Engineer: What surface does this nanobody cover?

Analyst: A patch of beta strands and adjoining loops on a Bacillales protein known as group-specific protein. All structures and binding effects here are computed, not measured.

Engineer: The target sequence is: MATWTFSLMITNATDRELEVFHKERTWGIWNTEDIEGKEPMNVPPNTTIQALGIKASTGPNGYECSCSWRDKVPPGEKSYGTISLSLDVPQKSQNRAECLADHQFHIDSWEKLPEKGHNFVRSIIVTNKNS

The starting nanobody is: QVQLVETGGGLVQPGGSLRLSCTASGFTGGFYIMNWVRQAPGKGLEWLSLIFSWDGVTSYADSVKGRFTISRDNAKNTLYLQMNSLQPDDTAVYFCARSRIYNLLDPLAYLDHWGQGTQVTVSS

Modelled complex:
């Protein structure tokens, strides 16, 4: 039986590491890099990686999580901001997802989820507005 | 275990074309980047091209842009490099290589599995 999955690829086109600073898994199992239980990852500067994976567990539930990344700030400098994913892919009702940036960060290529379906791959590009 | 095997190399005259193939096996995860890299005699490695497994987006080094085309056939687990307008300085051993991380500033970083290479010789 196929397992419902979501994967987020992040291209960090900035000069700072994106560090996970909040994560919450309401339903489902972390599955980053197709490794069961592997939590969301920090994203090194100037790289593309699979930063987050989540899959359904057994039972009638889909998957639901949130995750936020913040830049690793060098001494004496200010944060660029935050990147946030909020994701709810339920068994029966409408899918909901947002991927947002604040302050100096900008996200390109986020595509919203369709109302139905349970298997998704998304890819975003994070840039710094001031560079 | 991951294995990559290149074929299709050979001798070709200047201006000619070749298509290289790379057959992949033993992959256990679905999200990876396939690359072509070459090494000319007595020189270092030169990254040529990549393709993302998840969306098919490609990228090329300036030295081959417009002449080389990367593609893949997922049903056959095969990566291709179509090389057109070949010149003597394209003579090299050509490798396919895999990574799960792409470094925008150094595409050779994080290449974790390599084929044995196939020789391409461009000569009259």
């Amino acid at each position: 039986m196929a397992t419902w999955t979501f994967s987020l690829m992040i291209t960090n086109a900035t000069d700072r590491e994106l560090e996970v600073f909040h994560k919450e898994r309401t339903w489902g199992i972390w599955n980053t890099e197709d490794i069961e239980g592997k939590e969301p990852m920090n994203v090194p500067p100037n790289t593309t990686i699979q930063a987050l994976g989540i899959k359904a567990s057994t039972g009638p539930n889909g998957y639901e999580c949130s995750c936020s990344w913040r830049d690793k700030v060098p001494p004496g400098e200010k944060s660029y901001g935050t990147i946030s994913l909020s994701l709810d892919v339920p068994q029966k009702s409408q899918n909901r997802a947002e991927c947002l940036a604040d302050h100096q960060f900008h996200i390109d290529s986020w595509e919203k989820l369709p109302e139905k379906g349970h298997n998704f791959v998304r890819s975003i590009i994070v840039t710094n507005k001031n560079s | 275990q991951v294995q990559l095997v290149e074929t299709g190399g050979g001798l070709v005259q200047p201006g000619g074309s070749l298509r290289l193939s790379c057959t992949a096996s033993g992959f256990t995860g679905g999200f990876y980047i396939m690359n072509w890299v070459r090494q000319a005699p007595g020189k270092g490695l030169e990254w040529l091209s990549l393709i993302f497994s998840w969306d098919g987006v490609t990228s090329y080094a300036d030295s081959v842009k417009g002449r080389f085309t990367i593609s893949r056939d997922n049903a056959k687990n095969t990566l291709y490099l179509q090389m057109n307008s070949l010149q003597p300085d394209d003579t090299a051993v050509y490798f396919c290589a895999r990574s799960r991380i792409y470094n925008l500033l150094d595409p050779l970083a994080y290449l974790d599995h390599w084929g044995q290479g196939t020789q391409v010789t461009v000569s009259s």

Numbering runs sequentially along each chain. Does Y102I+L104I loosen the binder's hold?

Analyst: Yes, the predicted hold is far weaker, so the starting design stays. In CDR3, Tyr102 makes a backbone hydrogen bond with target Thr48, as Leu104 does with target Asn46. The variant has no reliable placement, and neither change can be blamed alone.

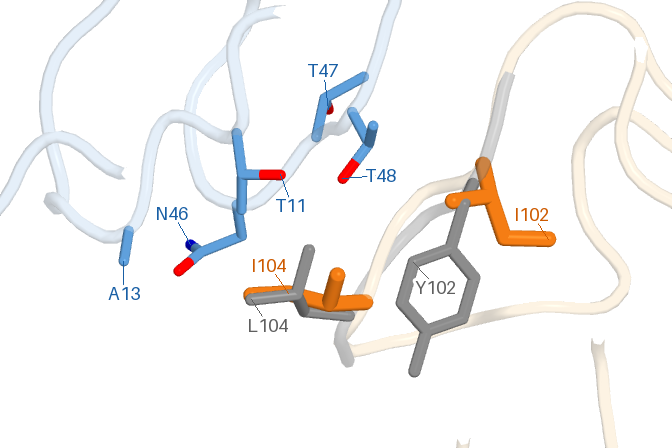
Y102I+L104I near target Asn46 and Thr48, with old side chains gray, new ones orange and target residues blue. In every panel, a dashed line is a polar contact in that particular model; the description keeps to bonds found in a majority of the models.

Engineer: Is binding up, down or flat after F52N+L104Q?

Analyst: Far down, by prediction. Phe52 in CDR2 only grazes target Thr48, while Leu104 rests against target Thr11, Asn46 and Thr47. Making both polar may cost nonpolar packing, but there is no dependable complex to inspect.

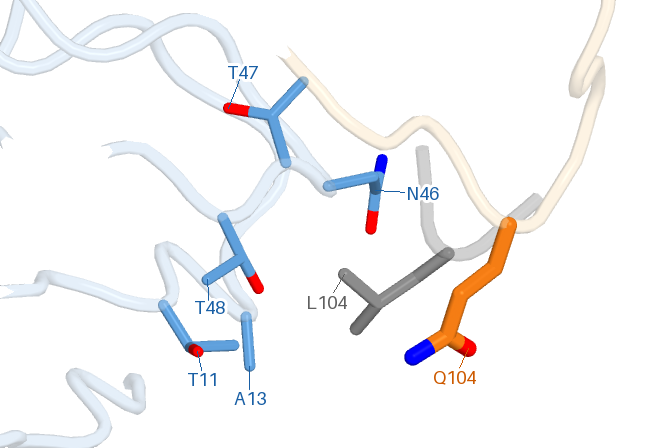
L104Q beside target Thr11, Asn46 and Thr47.

Engineer: Would W54F bind more weakly or more strongly than the best design so far?

Analyst: Much more weakly, the prediction says. Trp54 in CDR2 lies against target Met9 and Thr48, and with phenylalanine no convincing arrangement emerges. The smaller ring probably covers too little surface.

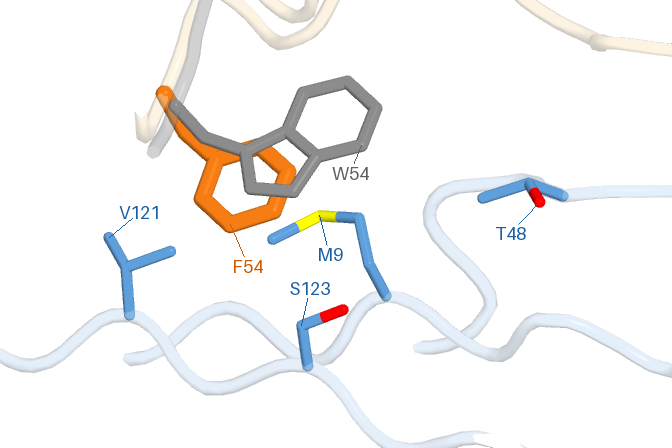
W54F near target Met9 and Thr48.

Engineer: Which way does L104A+A109G shift affinity?

Analyst: Neither way; predicted affinity is about the same, and the pair is not kept. Ala104 loses leucine's packing but retains the backbone bond to target Asn46. Binder position 109 has no steady contact either way. Elsewhere some packing shifts, and binder Asn103 gains hydrogen bonds to target Pro45 and Thr47, which may compensate.

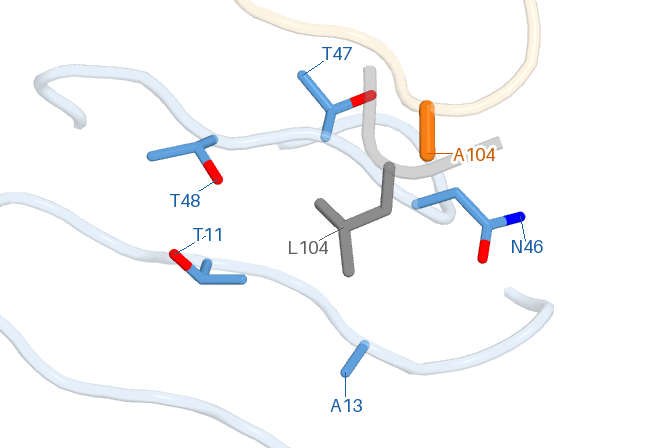
L104A beside target Thr11, Asn46 and Thr47.

Engineer: Does G30R disrupt association?

Analyst: No, modelled association improves, making this the best design so far. Gly30 in CDR1 hardly reaches target Asp34. Arg30 forms a salt bridge and a backbone hydrogen bond with it, and also hydrogen-bonds to target Thr5. Binder Phe31 now leans on Asp34 too. A long, positive side chain appears to suit this acidic loop.

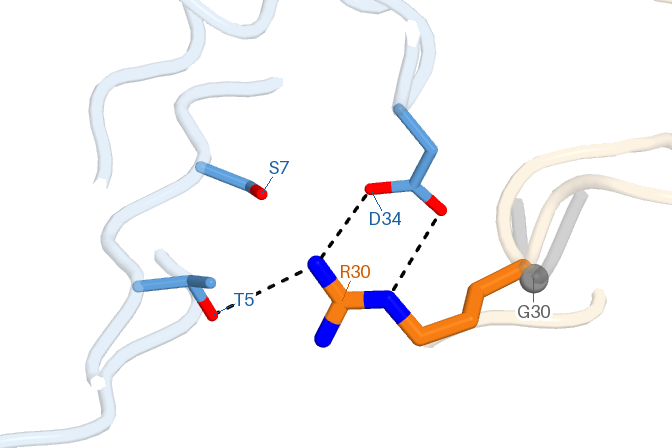
G30R near target Thr5, Ser7 and Asp34.

Engineer: With Arg30 in place, does Y102T+N103H reduce the hold?

Analyst: No, the computed hold is firmer, and both changes carry forward. Thr102 keeps the backbone bond to target Thr48 without tyrosine's packing, and His103, like the asparagine before it, only brushes the target around Asn46 and Thr47. Binder Phe52 settles against Thr48, while Leu104 and Leu105 lose some packing. These contacts don't explain the gain.

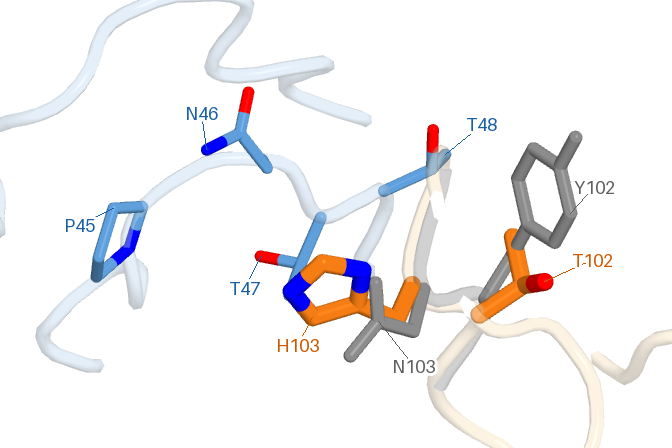
Y102T+N103H along target Pro45 to Thr48.

Engineer: Up, down or flat after F52Y+H103N?

Analyst: Predicted binding is sharply down, so the step is discarded. Tyr52 keeps the packing against target Thr48 and adds a hydrogen bond to it, while Asn103 stays at the fringe. Burying a hydroxyl could be costly, or histidine could matter, but the contacts show no clear cause.

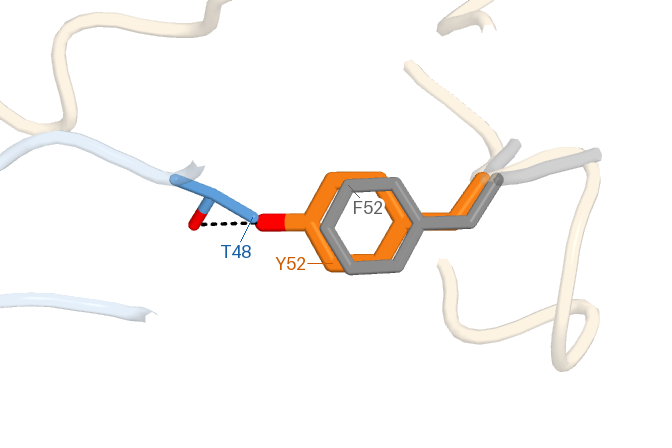
F52Y beside target Thr48.

Engineer: Would R100L+I101Y bind more weakly or more strongly?

Analyst: More strongly, as modelled, and it becomes the best design so far. In CDR3, Ile101 lay against target Thr47 and Ile49. Tyr101 stays on Ile49 and reaches target Glu33 with a hydrogen bond, while binder Tyr110 takes over Thr47 and Phe52 eases off target Thr48. Binder position 100 makes only glancing contact before and after. Tyrosine's reach is a plausible cause, though this step doesn't separate the changes.

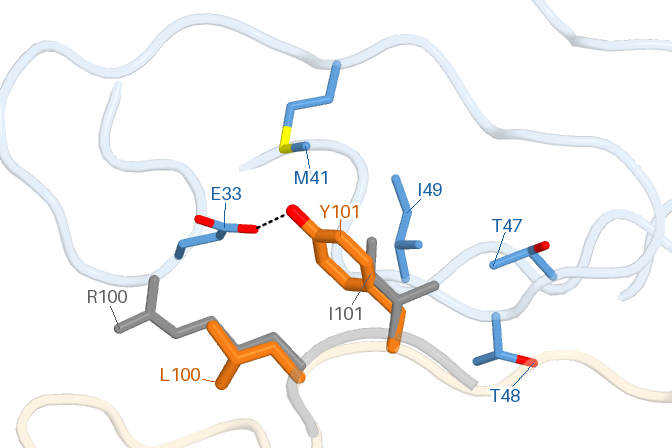
R100L+I101Y near target Glu33, Thr47 and Ile49.

Engineer: On this background, which way does W54F move affinity?

Analyst: Downward; expected affinity drops steeply, and Trp54 stays. Phe54 still meets target Met9 but trades target Thr48 for Val121. This suggests that spanning Met9 and Thr48 takes tryptophan's larger ring system.

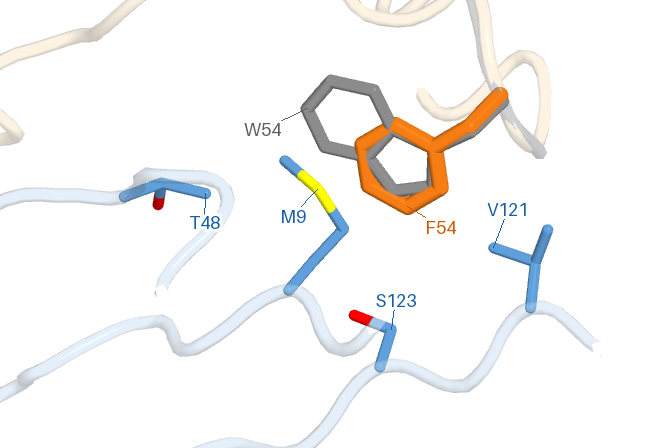
W54F among target Met9, Thr48 and Val121.

Engineer: Does Y101I disrupt association?

Analyst: Yes, predicted association weakens, so Tyr101 is retained. Isoleucine sits against target Thr47 and Ile49 but cannot hydrogen-bond to target Glu33. Because binder Leu100 is unchanged, this isolates a benefit from tyrosine, probably through that bond.

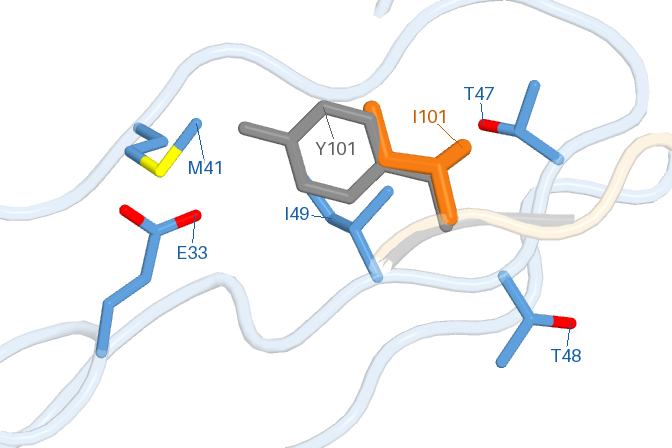
Y101I near target Glu33, Thr47 and Ile49.

Engineer: Does D55E+Y101F loosen the hold?

Analyst: Yes, the modelled hold is greatly reduced, and neither is kept. The longer Glu55 in CDR2 turns a faint contact with target Ser123 into a hydrogen bond, and binder Trp54 bonds there too. Phe101 nestles against target Met41 and Ile49 but has no hydroxyl for Glu33, and binder Tyr110 leaves target Thr47. That fits a role for the hydroxyl, although Glu55 may share the blame.

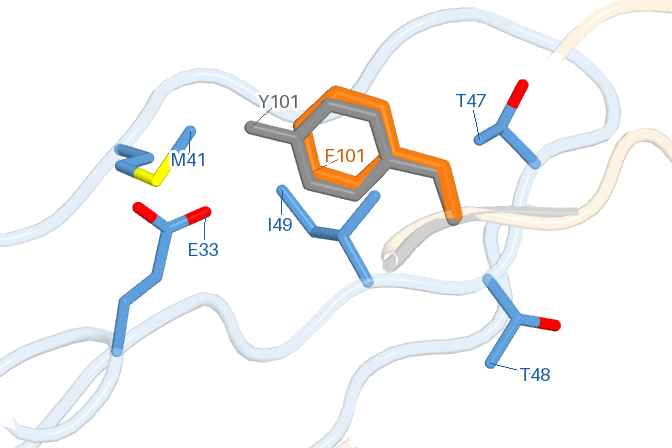
Y101F near target Glu33, Met41 and Ile49.

Engineer: Is binding up, down or flat with L104I?

Analyst: Down, in the prediction, so leucine stays. Both residues contact target Thr11, Ala13 and Asn46 and make the backbone bond, so the contacts don't account for it. Since alanine was tolerated in an earlier pair, the trouble may be isoleucine's branching next to the backbone.

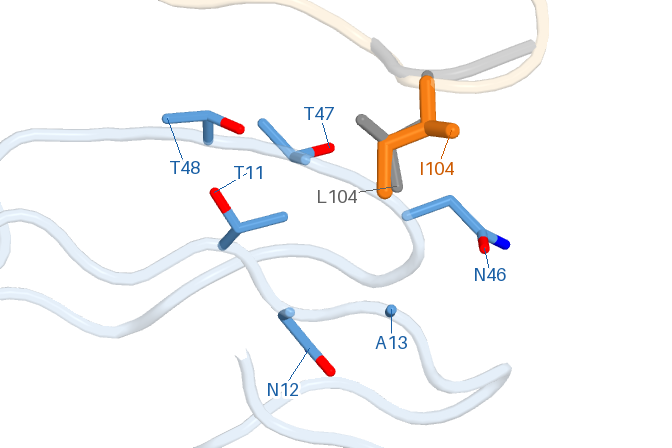
L104I beside target Thr11, Ala13 and Asn46.

Engineer: Would Y110K be weaker or stronger than the best design so far?

Analyst: It is predicted to be far weaker, and is dropped. Tyr110 in CDR3 covers target Thr47, whereas lysine finds no lasting contact. Binder Tyr101 also loses its bond to target Glu33, Arg30 its backbone bond to target Asp34, and His103 its packing on target Asn46. The ring may therefore brace the wider interface.

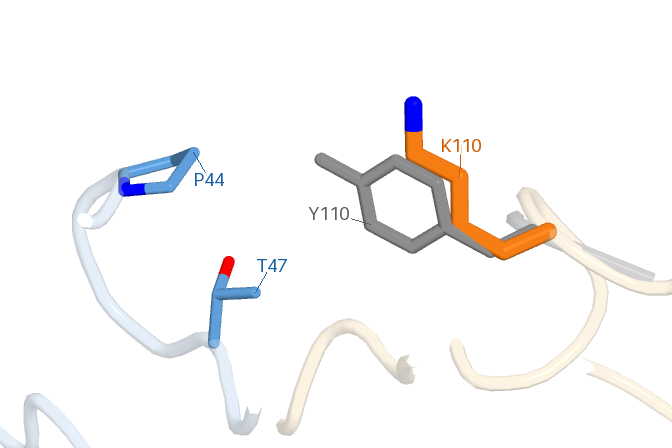
Y110K near target Pro44 and Thr47.

Engineer: In which direction does L105Q+Y110S shift affinity?

Analyst: Far downward, as computed, so both are left out. Leu105 in CDR3 rests on target Asn46, which glutamine merely skims. Ser110 loses target Thr47, and the bond from binder Tyr101 to target Glu33 disappears again. That supports a bracing role for Tyr110, though Gln105 may contribute.

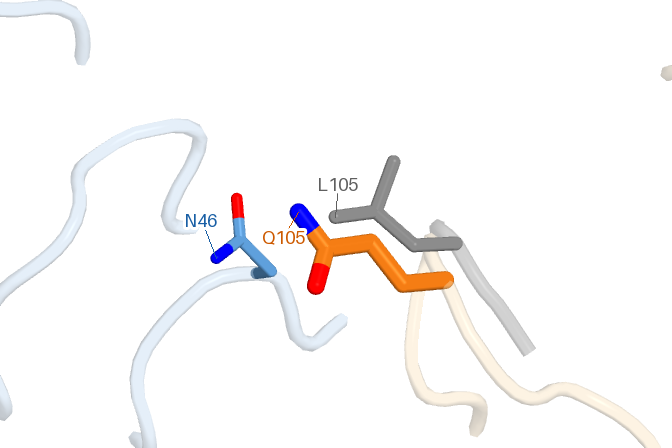
L105Q beside target Asn46.

Engineer: Does F31W+Y110D disrupt association?

Analyst: Yes, predicted association suffers badly, and the pair is rejected. Phe31 in CDR1 fits among target Ser7, Met9, Asp34, Gln50 and Val121. Tryptophan might crowd that site, and Asp110 removes the ring covering target Thr47, but without a trustworthy structure both remain conjecture.

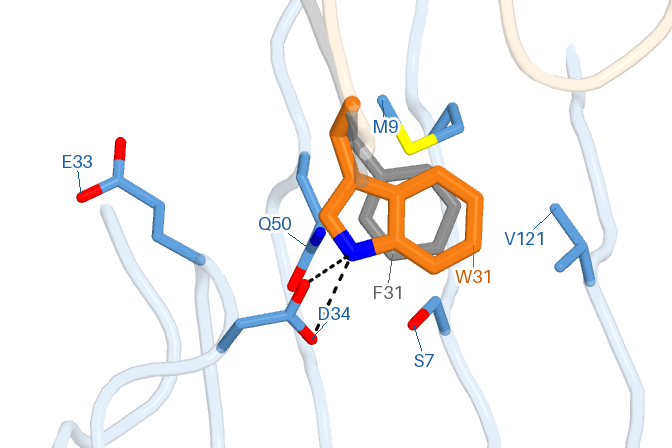
F31W among target Ser7, Met9, Asp34, Gln50 and Val121.

Engineer: Which design comes out best overall?

Analyst: The one carrying G30R+R100L+I101Y+Y102T+N103H, predicted to bind far better than the start. Its sequence is: QVQLVETGGGLVQPGGSLRLSCTASGFTGRFYIMNWVRQAPGKGLEWLSLIFSWDGVTSYADSVKGRFTISRDNAKNTLYLQMNSLQPDDTAVYFCARSLYTHLLDPLAYLDHWGQGTQVTVSS

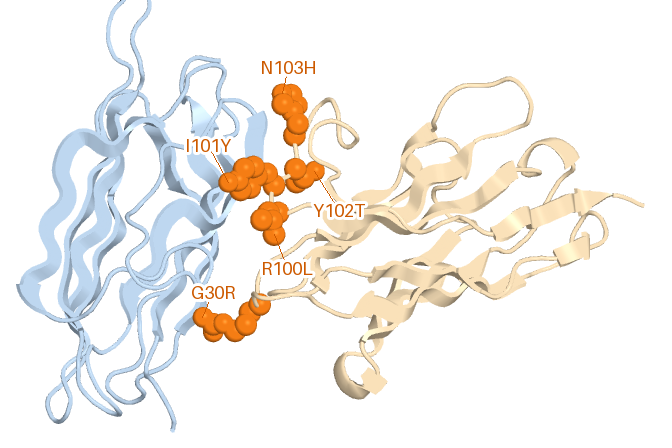
The final complex, with the target pale blue, the binder pale orange and side chains that differ from the start as orange spheres.

Engineer: What does this target want from a binder?

Analyst: The predictions favor a positive Arg30 facing target Asp34, with aromatic Phe31 and Trp54 around target Met9. In CDR3 they favor Tyr101, offering a ring to target Ile49 and a hydroxyl to Glu33, and Tyr110 over target Thr47. Binder positions 102 and 104 supply backbone bonds to target Thr48 and Asn46. Threonine suffices at 102, while Leu104, Leu105 and His103 gather around Asn46.

They disfavor shrinking Trp54, removing the tyrosine at 101 or 110, and putting isoleucine at 104. Replacing Phe31 or Phe52 also fares poorly, though only paired changes show it. An extra hydrogen bond is no guarantee, since variants that gain bonds to target Thr48 or Ser123 are still predicted to bind much more weakly.